The starting design was a 119-residue nanobody, modelled against a thiol-disulfide isomerase or thioredoxin from Alicyclobacillaceae. Everything said here about structures and binding comes from computational prediction, not measurement.

Target: MELTTLTQFEEAIASGHVIVEVYANWCPDCRRIEGDMPKWAEEFASQFQLYRINRDEVPEVAERYEVLGIPTFLVFENGELKNRLLSRDAKSAQQVHQFLVAAYA

Starting nanobody: QVQLQESGGGLVQAGGSLRLSCAASGTISDRDLIGWYRQAPGKQREWVAGIFLNGRAYYADFVKGRFTISRDNAKNTVFLQMNSLKPEDTAVYYCNRRSLDDDVPPSPWGKGTQVTVSS

Predicted starting complex, target first:
């Protein structure tokens, strides 16, 4: 699911297990996995909620969490950042999927 | 260290054109996006367009073909050709370097260049 405002982001991460992809439209690696994101959201729905947020539309998120490279996946538990996947480790769908499998294990 | 300087703004009537320039000093990597951003009074800064060293260009949806970003690598300069300008395009325009890489921070924001579109 796409988050389009800072308020939506804050509400989405507030409780439970939530993972947010921070992306941009100009990011090739982000586009490479774009088709997989809804499939993964369904696959992992019993374990966490999976969202994405465009860093150019909601710049406060990348600023707050010091996101530099993209994509970056931010892992939250009840509003608290617990882990992240950096862009250097998110070059393929396989790398991202492996991270999602292990995110709360 | 990359430094960027904006120029080319001005006052133009609706329907008119302007060409903005972003002169870069320092090394630009093939993983760096030189982007144009704009900020109207009371609004957040928003991304407009960006271009990589190899000429691949990306645009925000609101541009709708009215703006074209280009670069001259010999001059280390990026341009924003703005056509069919509307009053809504009135803003200070900034250029900035961002990277795909995790360890490259954004370049500092410059003073920008004012674009004013009269109705």
């Amino acid at each position: 699911m796409e988050l389009t405002t800072l308020t939506q982001f804050e509400e989405a991460i507030a409780s439970g297990h939530v993972i947010v992809e921070v992306y941009a439209n100009w990011c090739p690696d982000c586009r490479r996995i774009e088709g997989d994101m809804p499939k993964w959201a369904e696959e992992f729905a019993s374990q966490f909620q999976l969202y994405r947020i465009n860093r150019d539309e909601v710049p406060e998120v990348a600023e707050r969490y010091e996101v530099l490279g993209i994509p970056t996946f931010l892992v939250f538990e009840n509003g608290e950042l617990k882990n992240r996947l950096l862009s250097r480790d998110a070059k393929s769908a396989q790398q991202v999927h492996q991270f999602l499998v292990a995110a709360y294990a | 260290q990359v430094q960027l300087q904006e120029s080319g703004g001005g006052l133009v009537q609706a329907g008119g054109s302007l060409r903005l320039s972003c002169a870069a000093s320092g090394t630009i990597s093939d993983r760096d996006l030189i982007g144009w951003y704009r900020q109207a009074p009371g609004k957040q800064r928003e991304w407009v367009a960006g271009i990589f060293l190899n000429g691949r260009a990306y645009y925000a949806d609101f541009v709708k073909g009215r703006f074209t970003i280009s670069r001259d690598n010999a001059k280390n300069t990026v341009f924003l050709q703005m056509n069919s300008l509307k009053p809504e395009d009135t803003a200070v325009y900034y250029c900035n370097r961002r990277s795909l890489d995790d360890d490259v921070p954004p370049s500092p924001w410059g003073k920008g260049t004012q674009v004013t579109v009269s109705s």

Residues are numbered sequentially along each chain, without an antibody numbering scheme. The nanobody sat around the target's Trp26, enclosing it with Leu33 of CDR1, Trp47 of the framework, Phe52 and Tyr58 of CDR2, and Arg98 and Leu100 of CDR3. Leu100 also lay against the target's Cys27, Pro28 and Ile70. Further along CDR3, Asp102 hydrogen-bonded to the target's Ser87 and formed a salt bridge with its Arg88. The binder's Arg98 and Arg31 sat near like charges, the target's Arg55 and Lys91 respectively.

The first trial combined Leu33Met, Arg98Tyr and Pro105Glu, and predicted affinity increased. Met33 kept the packing on the target's Trp26. Tyr98 also retained that contact and lay against the target's Arg55, plausibly replacing repulsion with favorable packing. Glu105 settled on the target's Leu68, which proline had only grazed. In the framework, Tyr37 gained a hydrogen bond to the target's Asp56, and Gln44 switched from the target's Glu60 to its Glu57 backbone. No single mutation could be credited, but together they became the reference, the design from which subsequent trials were made.

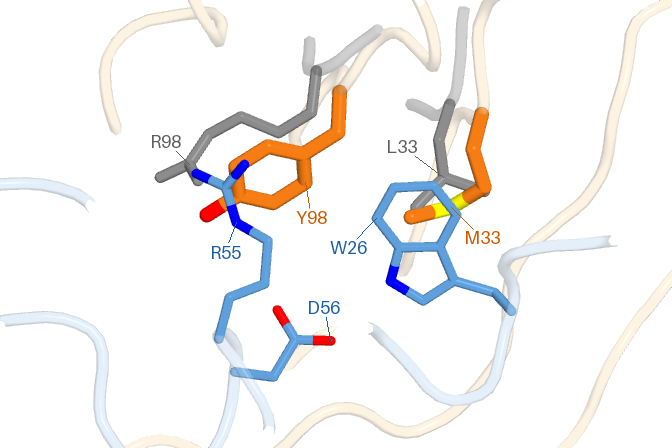
Arg98Tyr and Leu33Met beside the target's Trp26, Arg55 and Asp56, with old side chains gray, new ones orange and target residues blue. The close-ups each come from a single predicted structure, whose polar contacts are dashed; the text follows the consensus of the predictions, so the two can differ.

Asp30Ser, Arg56Asp and Leu100Gln followed, and predicted binding was stronger. Binder positions 30 and 56 made no lasting contact before or after. Gln100 kept leucine's packing on the target's Cys27 and Pro28, added a hydrogen bond to the Asp29 backbone, and paired main chains with Ile70, although the binder's Asp101 lost its backbone bond to the target's Gly69. An amide may suit this spot by offering a polar tip to exposed backbone, but its contribution was not isolated. All three mutations entered the reference.

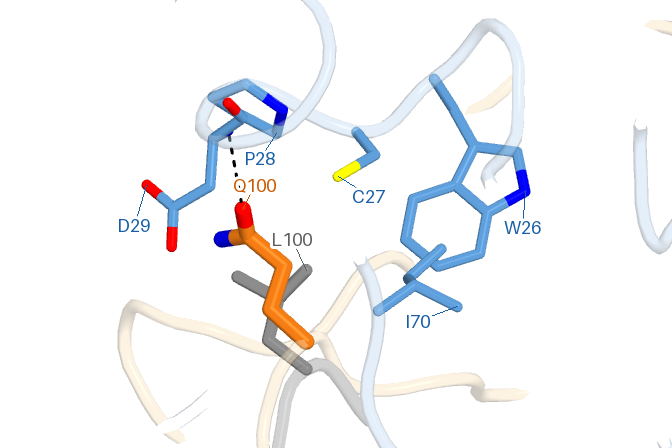
Leu100Gln with the target's Trp26, Cys27, Pro28, Asp29 and Ile70.

Leu53Arg, in CDR2, was predicted to be harmless, with no real gain. Neither side chain engaged the target consistently, so the new charge presumably had nothing to act on. The reference kept leucine.

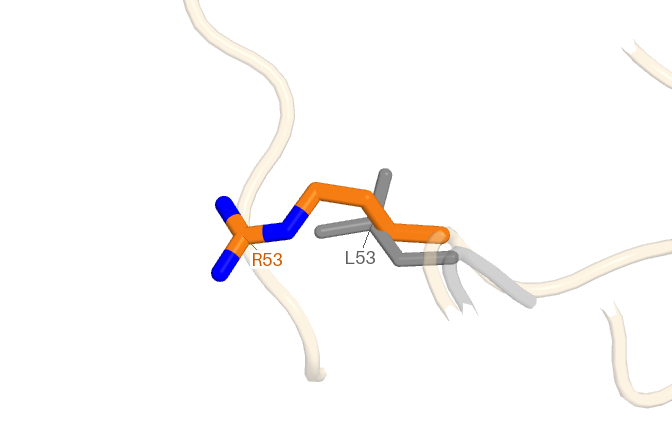
Leu53Arg, with no target residue near enough to be drawn.

With Gln100Ile, predicted affinity decreased sharply. Isoleucine preserved the main-chain bonds to the target's Ile70 and Ser87 and packed on Ile70, while the binder's Asp101 regained its bond to Gly69. But it lost the contacts with the target's Cys27, Pro28 and Asp29. A side chain that branches next to the backbone seemed poorly shaped to reach that segment.

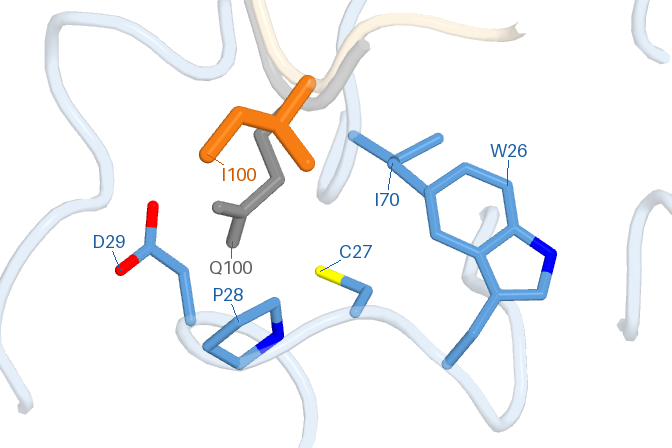
Gln100Ile with the target's Trp26, Cys27, Pro28, Asp29 and Ile70.

The predicted effect of Phe52Tyr, Tyr58Leu and Pro106Tyr was strongly negative, and the complex could no longer be modelled reliably. In the reference, Phe52 and Tyr58 both covered the target's Trp26 and Pro28, with Tyr58 also reaching the target's Arg31, while Pro106 sat at the fringe. Disturbing both aromatic rings may have spoiled the fit, although the bulk added at 106 could also have contributed.

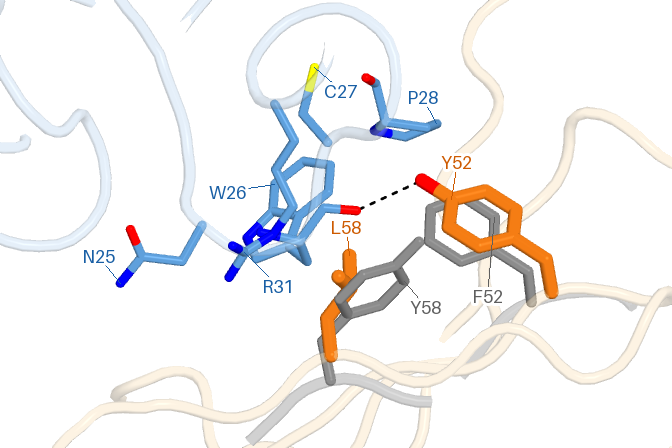
Tyr58Leu and Phe52Tyr near the target's Asn25, Trp26, Cys27, Pro28 and Arg31.

Met33Phe, Phe52Leu and Gln100Gly together were predicted to be harmful. Phe33 reached the target's Asp56 as well as Trp26, but Leu52 lost Pro28, and Gly100 retained only the backbone pairing with Ile70. The nanobody shifted. Its Tyr98 found the target's Leu68, but its Tyr37 left Asp56, and its Arg31 lost the salt bridge it had been making to the target's Asp29. The smaller side chains probably left Pro28 poorly covered.

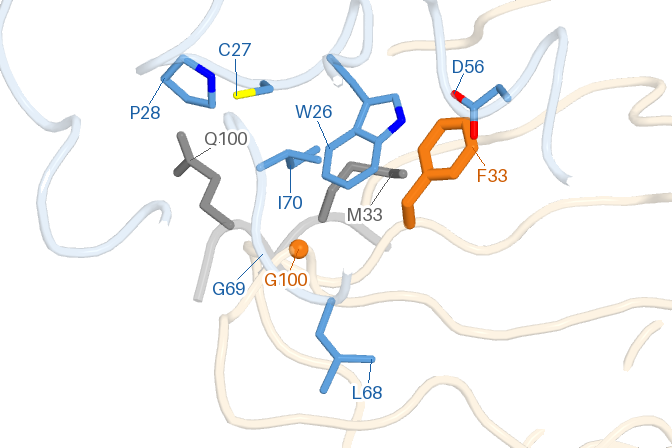
Gln100Gly and Met33Phe with the target's Trp26, Pro28, Asp56 and Ile70 among the surrounding residues.

Predicted binding was much weaker with Tyr58Ile, Gln100Glu and Glu105Asp, and no dependable placement emerged. The mutations removed a ring from the target's Trp26 and Pro28 and shortened the side chain resting on its Leu68. Glutamate also cannot donate a hydrogen bond as glutamine does, and would bring negative charge toward the target's Asp29. Any of these could have mattered.

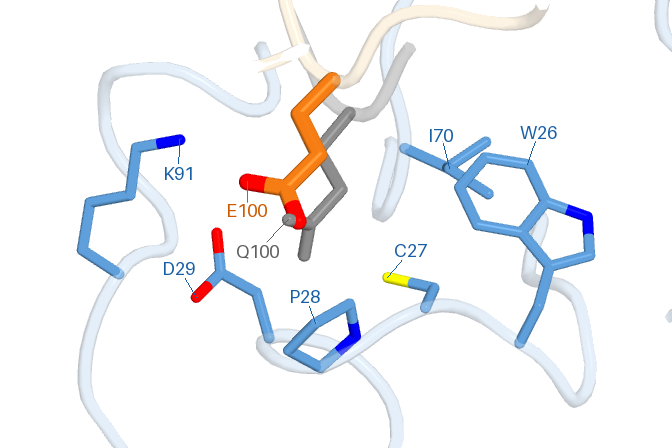
Gln100Glu near the target's Trp26, Cys27, Pro28, Asp29, Ile70 and Lys91.

Next came Phe52Arg, Asp102Glu and Pro106Ile, for which predicted affinity fell steeply. There was no trustworthy complex from which to read new contacts. Arginine put a charge where phenylalanine had covered the target's Trp26 and Pro28, and the longer glutamate may have overshot the hydrogen bonds Asp102 made around the target's Ser87 and Arg88. The share due to Ile106 was unknown.

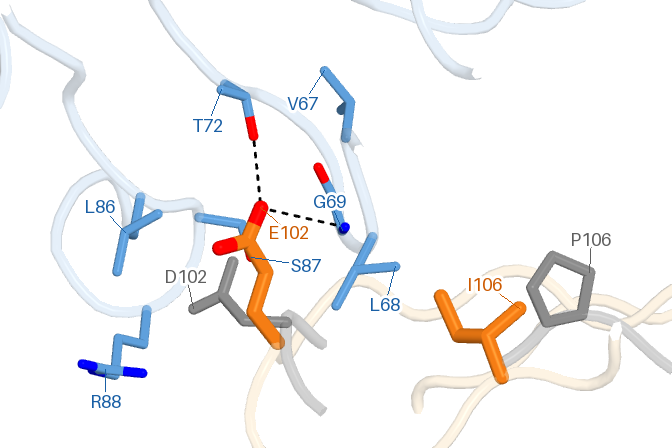
Asp102Glu and Pro106Ile near the target's Leu68, Gly69, Leu86, Ser87 and Arg88.

Arg31Ser, Ser99Ile and Gln100Arg were predicted to be very harmful, leaving the binding mode uncertain. Serine could not replace the salt bridge from the binder's Arg31 to the target's Asp29. Ser99 had only brushed the target, but isoleucine there and the long arginine beside it may have distorted the stretch of CDR3 that paired with the target's Ile70.

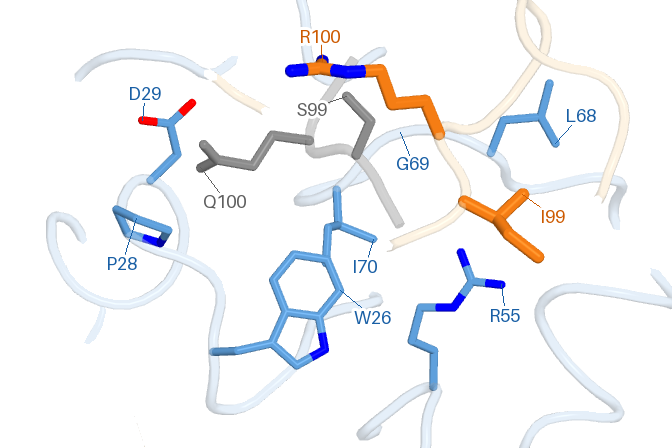
Gln100Arg and Ser99Ile, laid onto the earlier design's pose, near the target's Trp26, Pro28, Asp29 and Ile70.

Restoring three starting residues through Ser30Asp, Tyr98Arg and Gln100Leu left predicted binding essentially unchanged. Position 30 stayed out of contact, Arg98 again faced the target's Arg55, and the binder's Tyr37 lost Asp56. Leu100 gave up the bond to the target's Asp29 but packed on Trp26, Cys27, Pro28 and Ile70, and the binder's Asp101 bonded to Gly69 again. Leucine's packing may have offset the losses. The reference stood, but the result cautioned against crediting the earlier gains to Tyr98 or Gln100 alone.

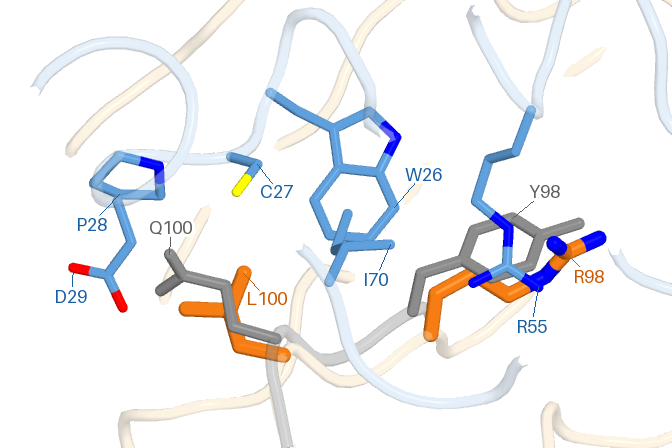
Gln100Leu and Tyr98Arg with the target's Trp26, Cys27, Pro28, Asp29, Arg55 and Ile70.

Phe52Pro, Ser99Val and Gln100Tyr had a large negative predicted effect, and the nanobody's position was again unresolved. Proline removed a ring from the target's Trp26 and Pro28 and would constrain the CDR2 backbone, while both CDR3 mutations added bulk near the target's Ile70. Their effects could not be separated here.

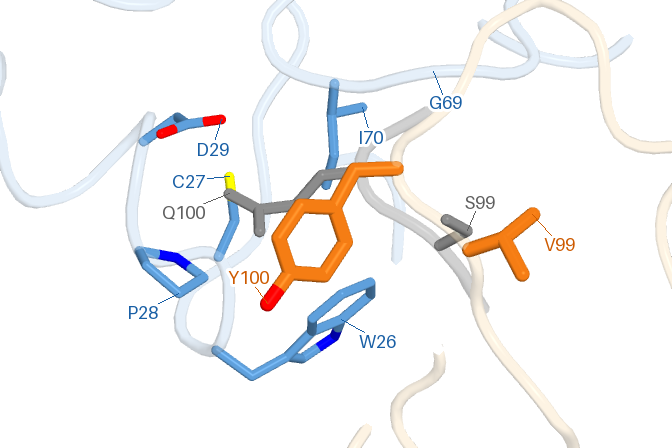
Gln100Tyr and Ser99Val near the target's Trp26, Pro28, Asp29, Gly69 and Ile70.

Predicted affinity decreased with Arg31Leu, Tyr58Ser and Asp102Ser. Leu31 lost the salt bridge to the target's Asp29, and Ser58 scarcely reached the surface tyrosine had covered. Ser102 kept only a backbone bond to the target's Ser87, and Gln100 lost its pairing with Ile70. The binder's Asp103 took over the salt bridge to the target's Arg88, which may have cushioned the loss.

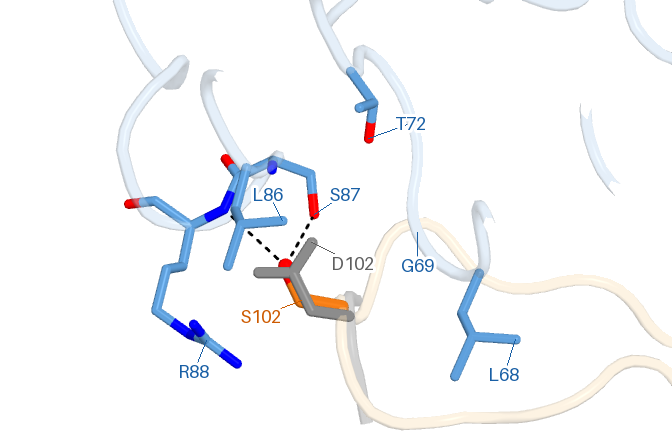
Asp102Ser near the target's Leu68, Gly69, Thr72, Leu86, Ser87 and Arg88.

Ser99Val on its own made predicted binding much weaker. Serine had lightly touched the target's Trp26, Leu68, Gly69 and Ile70, whereas valine made no persistent contact. The binder's Tyr37 lost the target's Asp56 and Gln100 lost Cys27, despite new links from Tyr98 to the target's Leu68 backbone and from Asp103 to Arg88. The small serine probably mattered through loop shape, which a branched side chain could disturb.

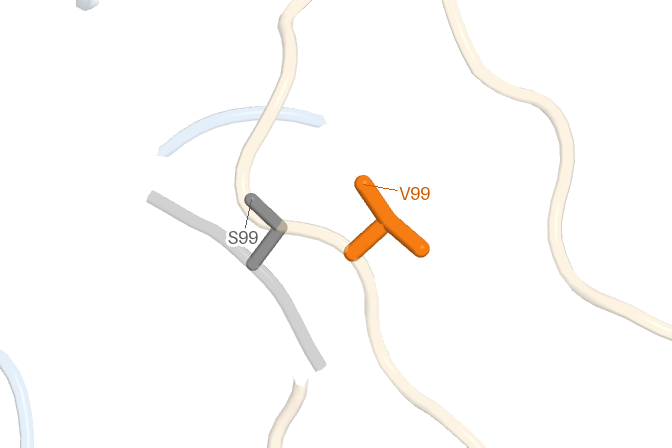
Ser99Val, with no target residue close enough to appear.

For Tyr98Asp, Gln100Leu and Asp102His, the predicted effect was strongly negative. Asp98 did form a salt bridge with the target's Arg55, but His102 lost the one to Arg88, along with the side-chain hydrogen bonding around Ser87. Leu100 packed on the target's Trp26, Cys27 and Pro28 without pairing with Ile70, and the framework's Tyr37 and Trp47 lost Asp56 and Asn25 respectively. Since leucine had been tolerated before, suspicion fell more on the other two mutations.

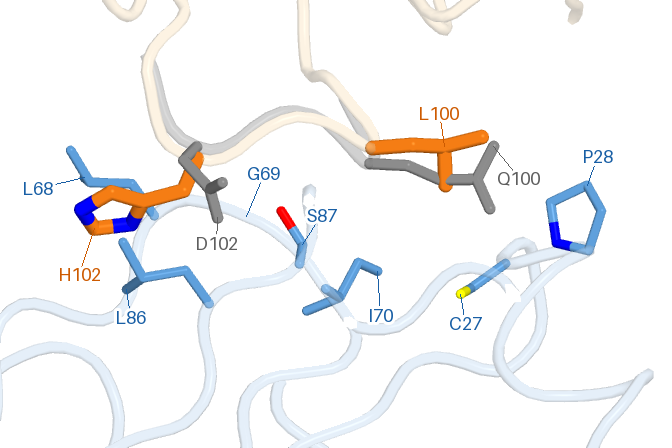
Gln100Leu and Asp102His near the target's Cys27, Pro28, Ile70, Leu86 and Ser87.

Asp102Leu alone was predicted to be severely harmful, with no credible complex remaining. Leucine resembles aspartate in outline but has neither its charge nor its hydrogen-bonding oxygens. This suggested that the site beside the target's Ser87 and Arg88 needed polarity as well as fit.

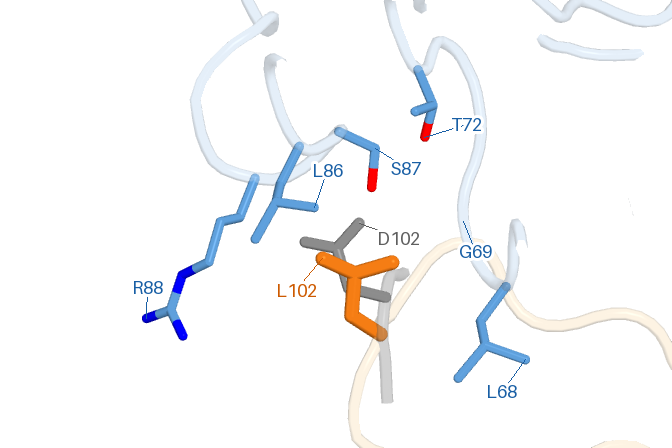
Asp102Leu near the target's Leu68, Gly69, Thr72, Leu86, Ser87 and Arg88.

Asp102Val also decreased predicted affinity greatly. Valine stayed against the target's Leu86, Ser87 and Arg88, but the hydrogen bonds and salt bridge were gone. Nonpolar packing apparently could not replace them.

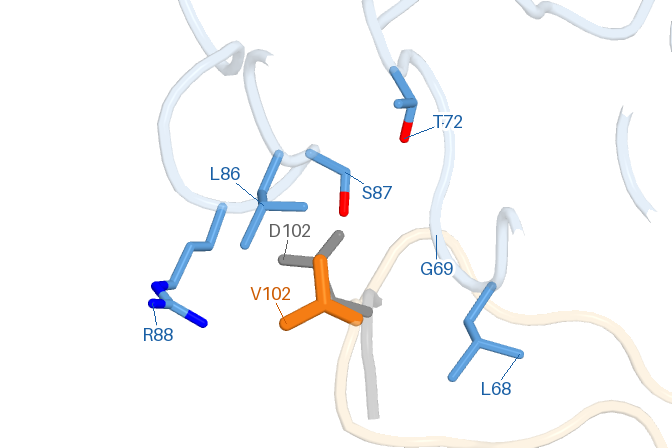
Asp102Val near the target's Leu68, Gly69, Thr72, Leu86, Ser87 and Arg88.

Ser107Val, near the end of CDR3, was predicted to be helpful and was carried into the reference. Neither residue held a contact with the target. The neighboring Pro106 now packed on the target's Leu68, while Asp102 lost packing and some hydrogen bonding at Ser87. Valine may have adjusted the loop's conformation, but the contacts did not clearly explain the gain.

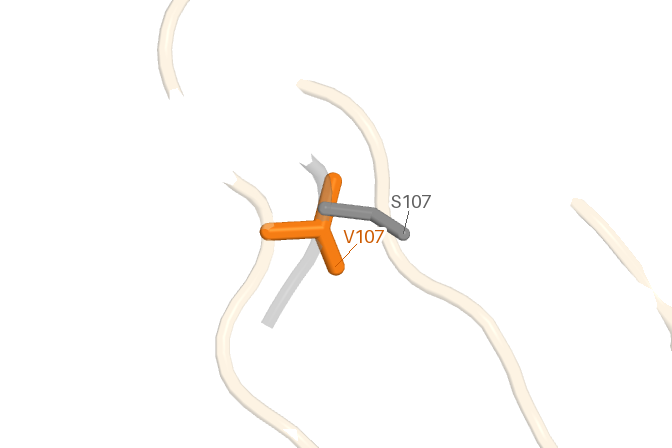
Ser107Val, with no target residue within drawing range.

Gln100Tyr, made on this new reference, gave much weaker predicted binding. The ring packed on the target's Trp26 and Pro28, but the hydrogen bonds to Asp29, Ile70 and Ser87 disappeared. The binder's Arg31 lost its salt bridge, and the framework contacts with the target's Asn25 and Glu57 went too, although Asp102 gained bonds to Gly69 and Ser87. Tyrosine was probably too bulky to let the CDR3 backbone lie in place.

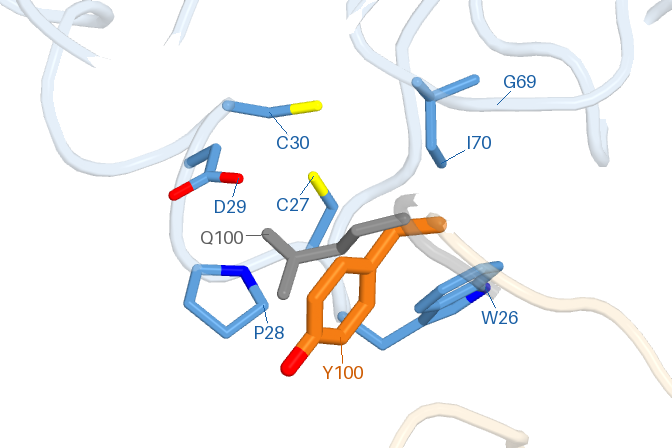
Gln100Tyr with the target's Trp26, Cys27, Pro28, Asp29 and Ile70 among its neighbors.

The best design was therefore the reference carrying Asp30Ser, Leu33Met, Arg56Asp, Arg98Tyr, Leu100Gln, Pro105Glu and Ser107Val. Its interface was modelled with confidence, and its predicted binding was much stronger than that of the start.

Final nanobody: QVQLQESGGGLVQAGGSLRLSCAASGTISSRDMIGWYRQAPGKQREWVAGIFLNGDAYYADFVKGRFTISRDNAKNTVFLQMNSLKPEDTAVYYCNRYSQDDDVEPVPWGKGTQVTVSS

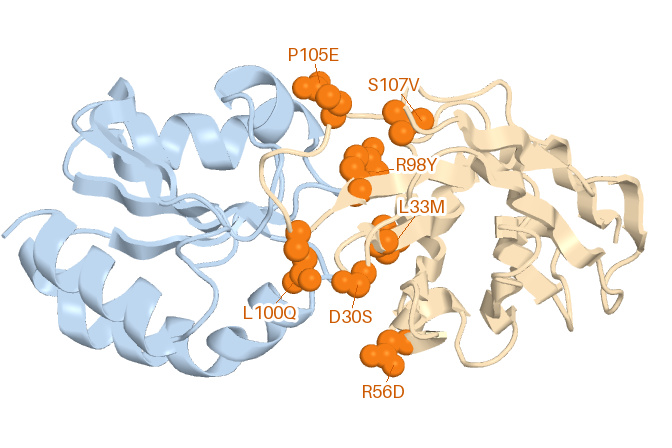
The whole final complex, with the target pale blue, the binder pale orange and side chains that differ from the start as orange spheres.

For this target, the predictions favor a binder that encloses Trp26 and Pro28 with aromatic and nonpolar side chains, here Met33, Trp47, Phe52, Tyr58 and Tyr98. Every variant that replaced Phe52 or Tyr58 had weaker predicted binding, although neither was changed alone. Around that core, the binder's Arg31 paired with the target's Asp29, Tyr37 bonded to its Asp56, and Pro106 rested on its Leu68, with Val107 favored next door.

The clearest preferences lie in CDR3. The predictions favor a small serine at 99, followed at 100 by glutamine, or possibly leucine, which can reach the target's Cys27 and Pro28 while the main chain bonds to Ile70 and Ser87. At 102 they favor aspartate beside the target's Leu86, Ser87 and Arg88, even though its polar contacts varied between models. They argue against valine at 99, isoleucine or tyrosine at 100, and nonpolar residues at 102.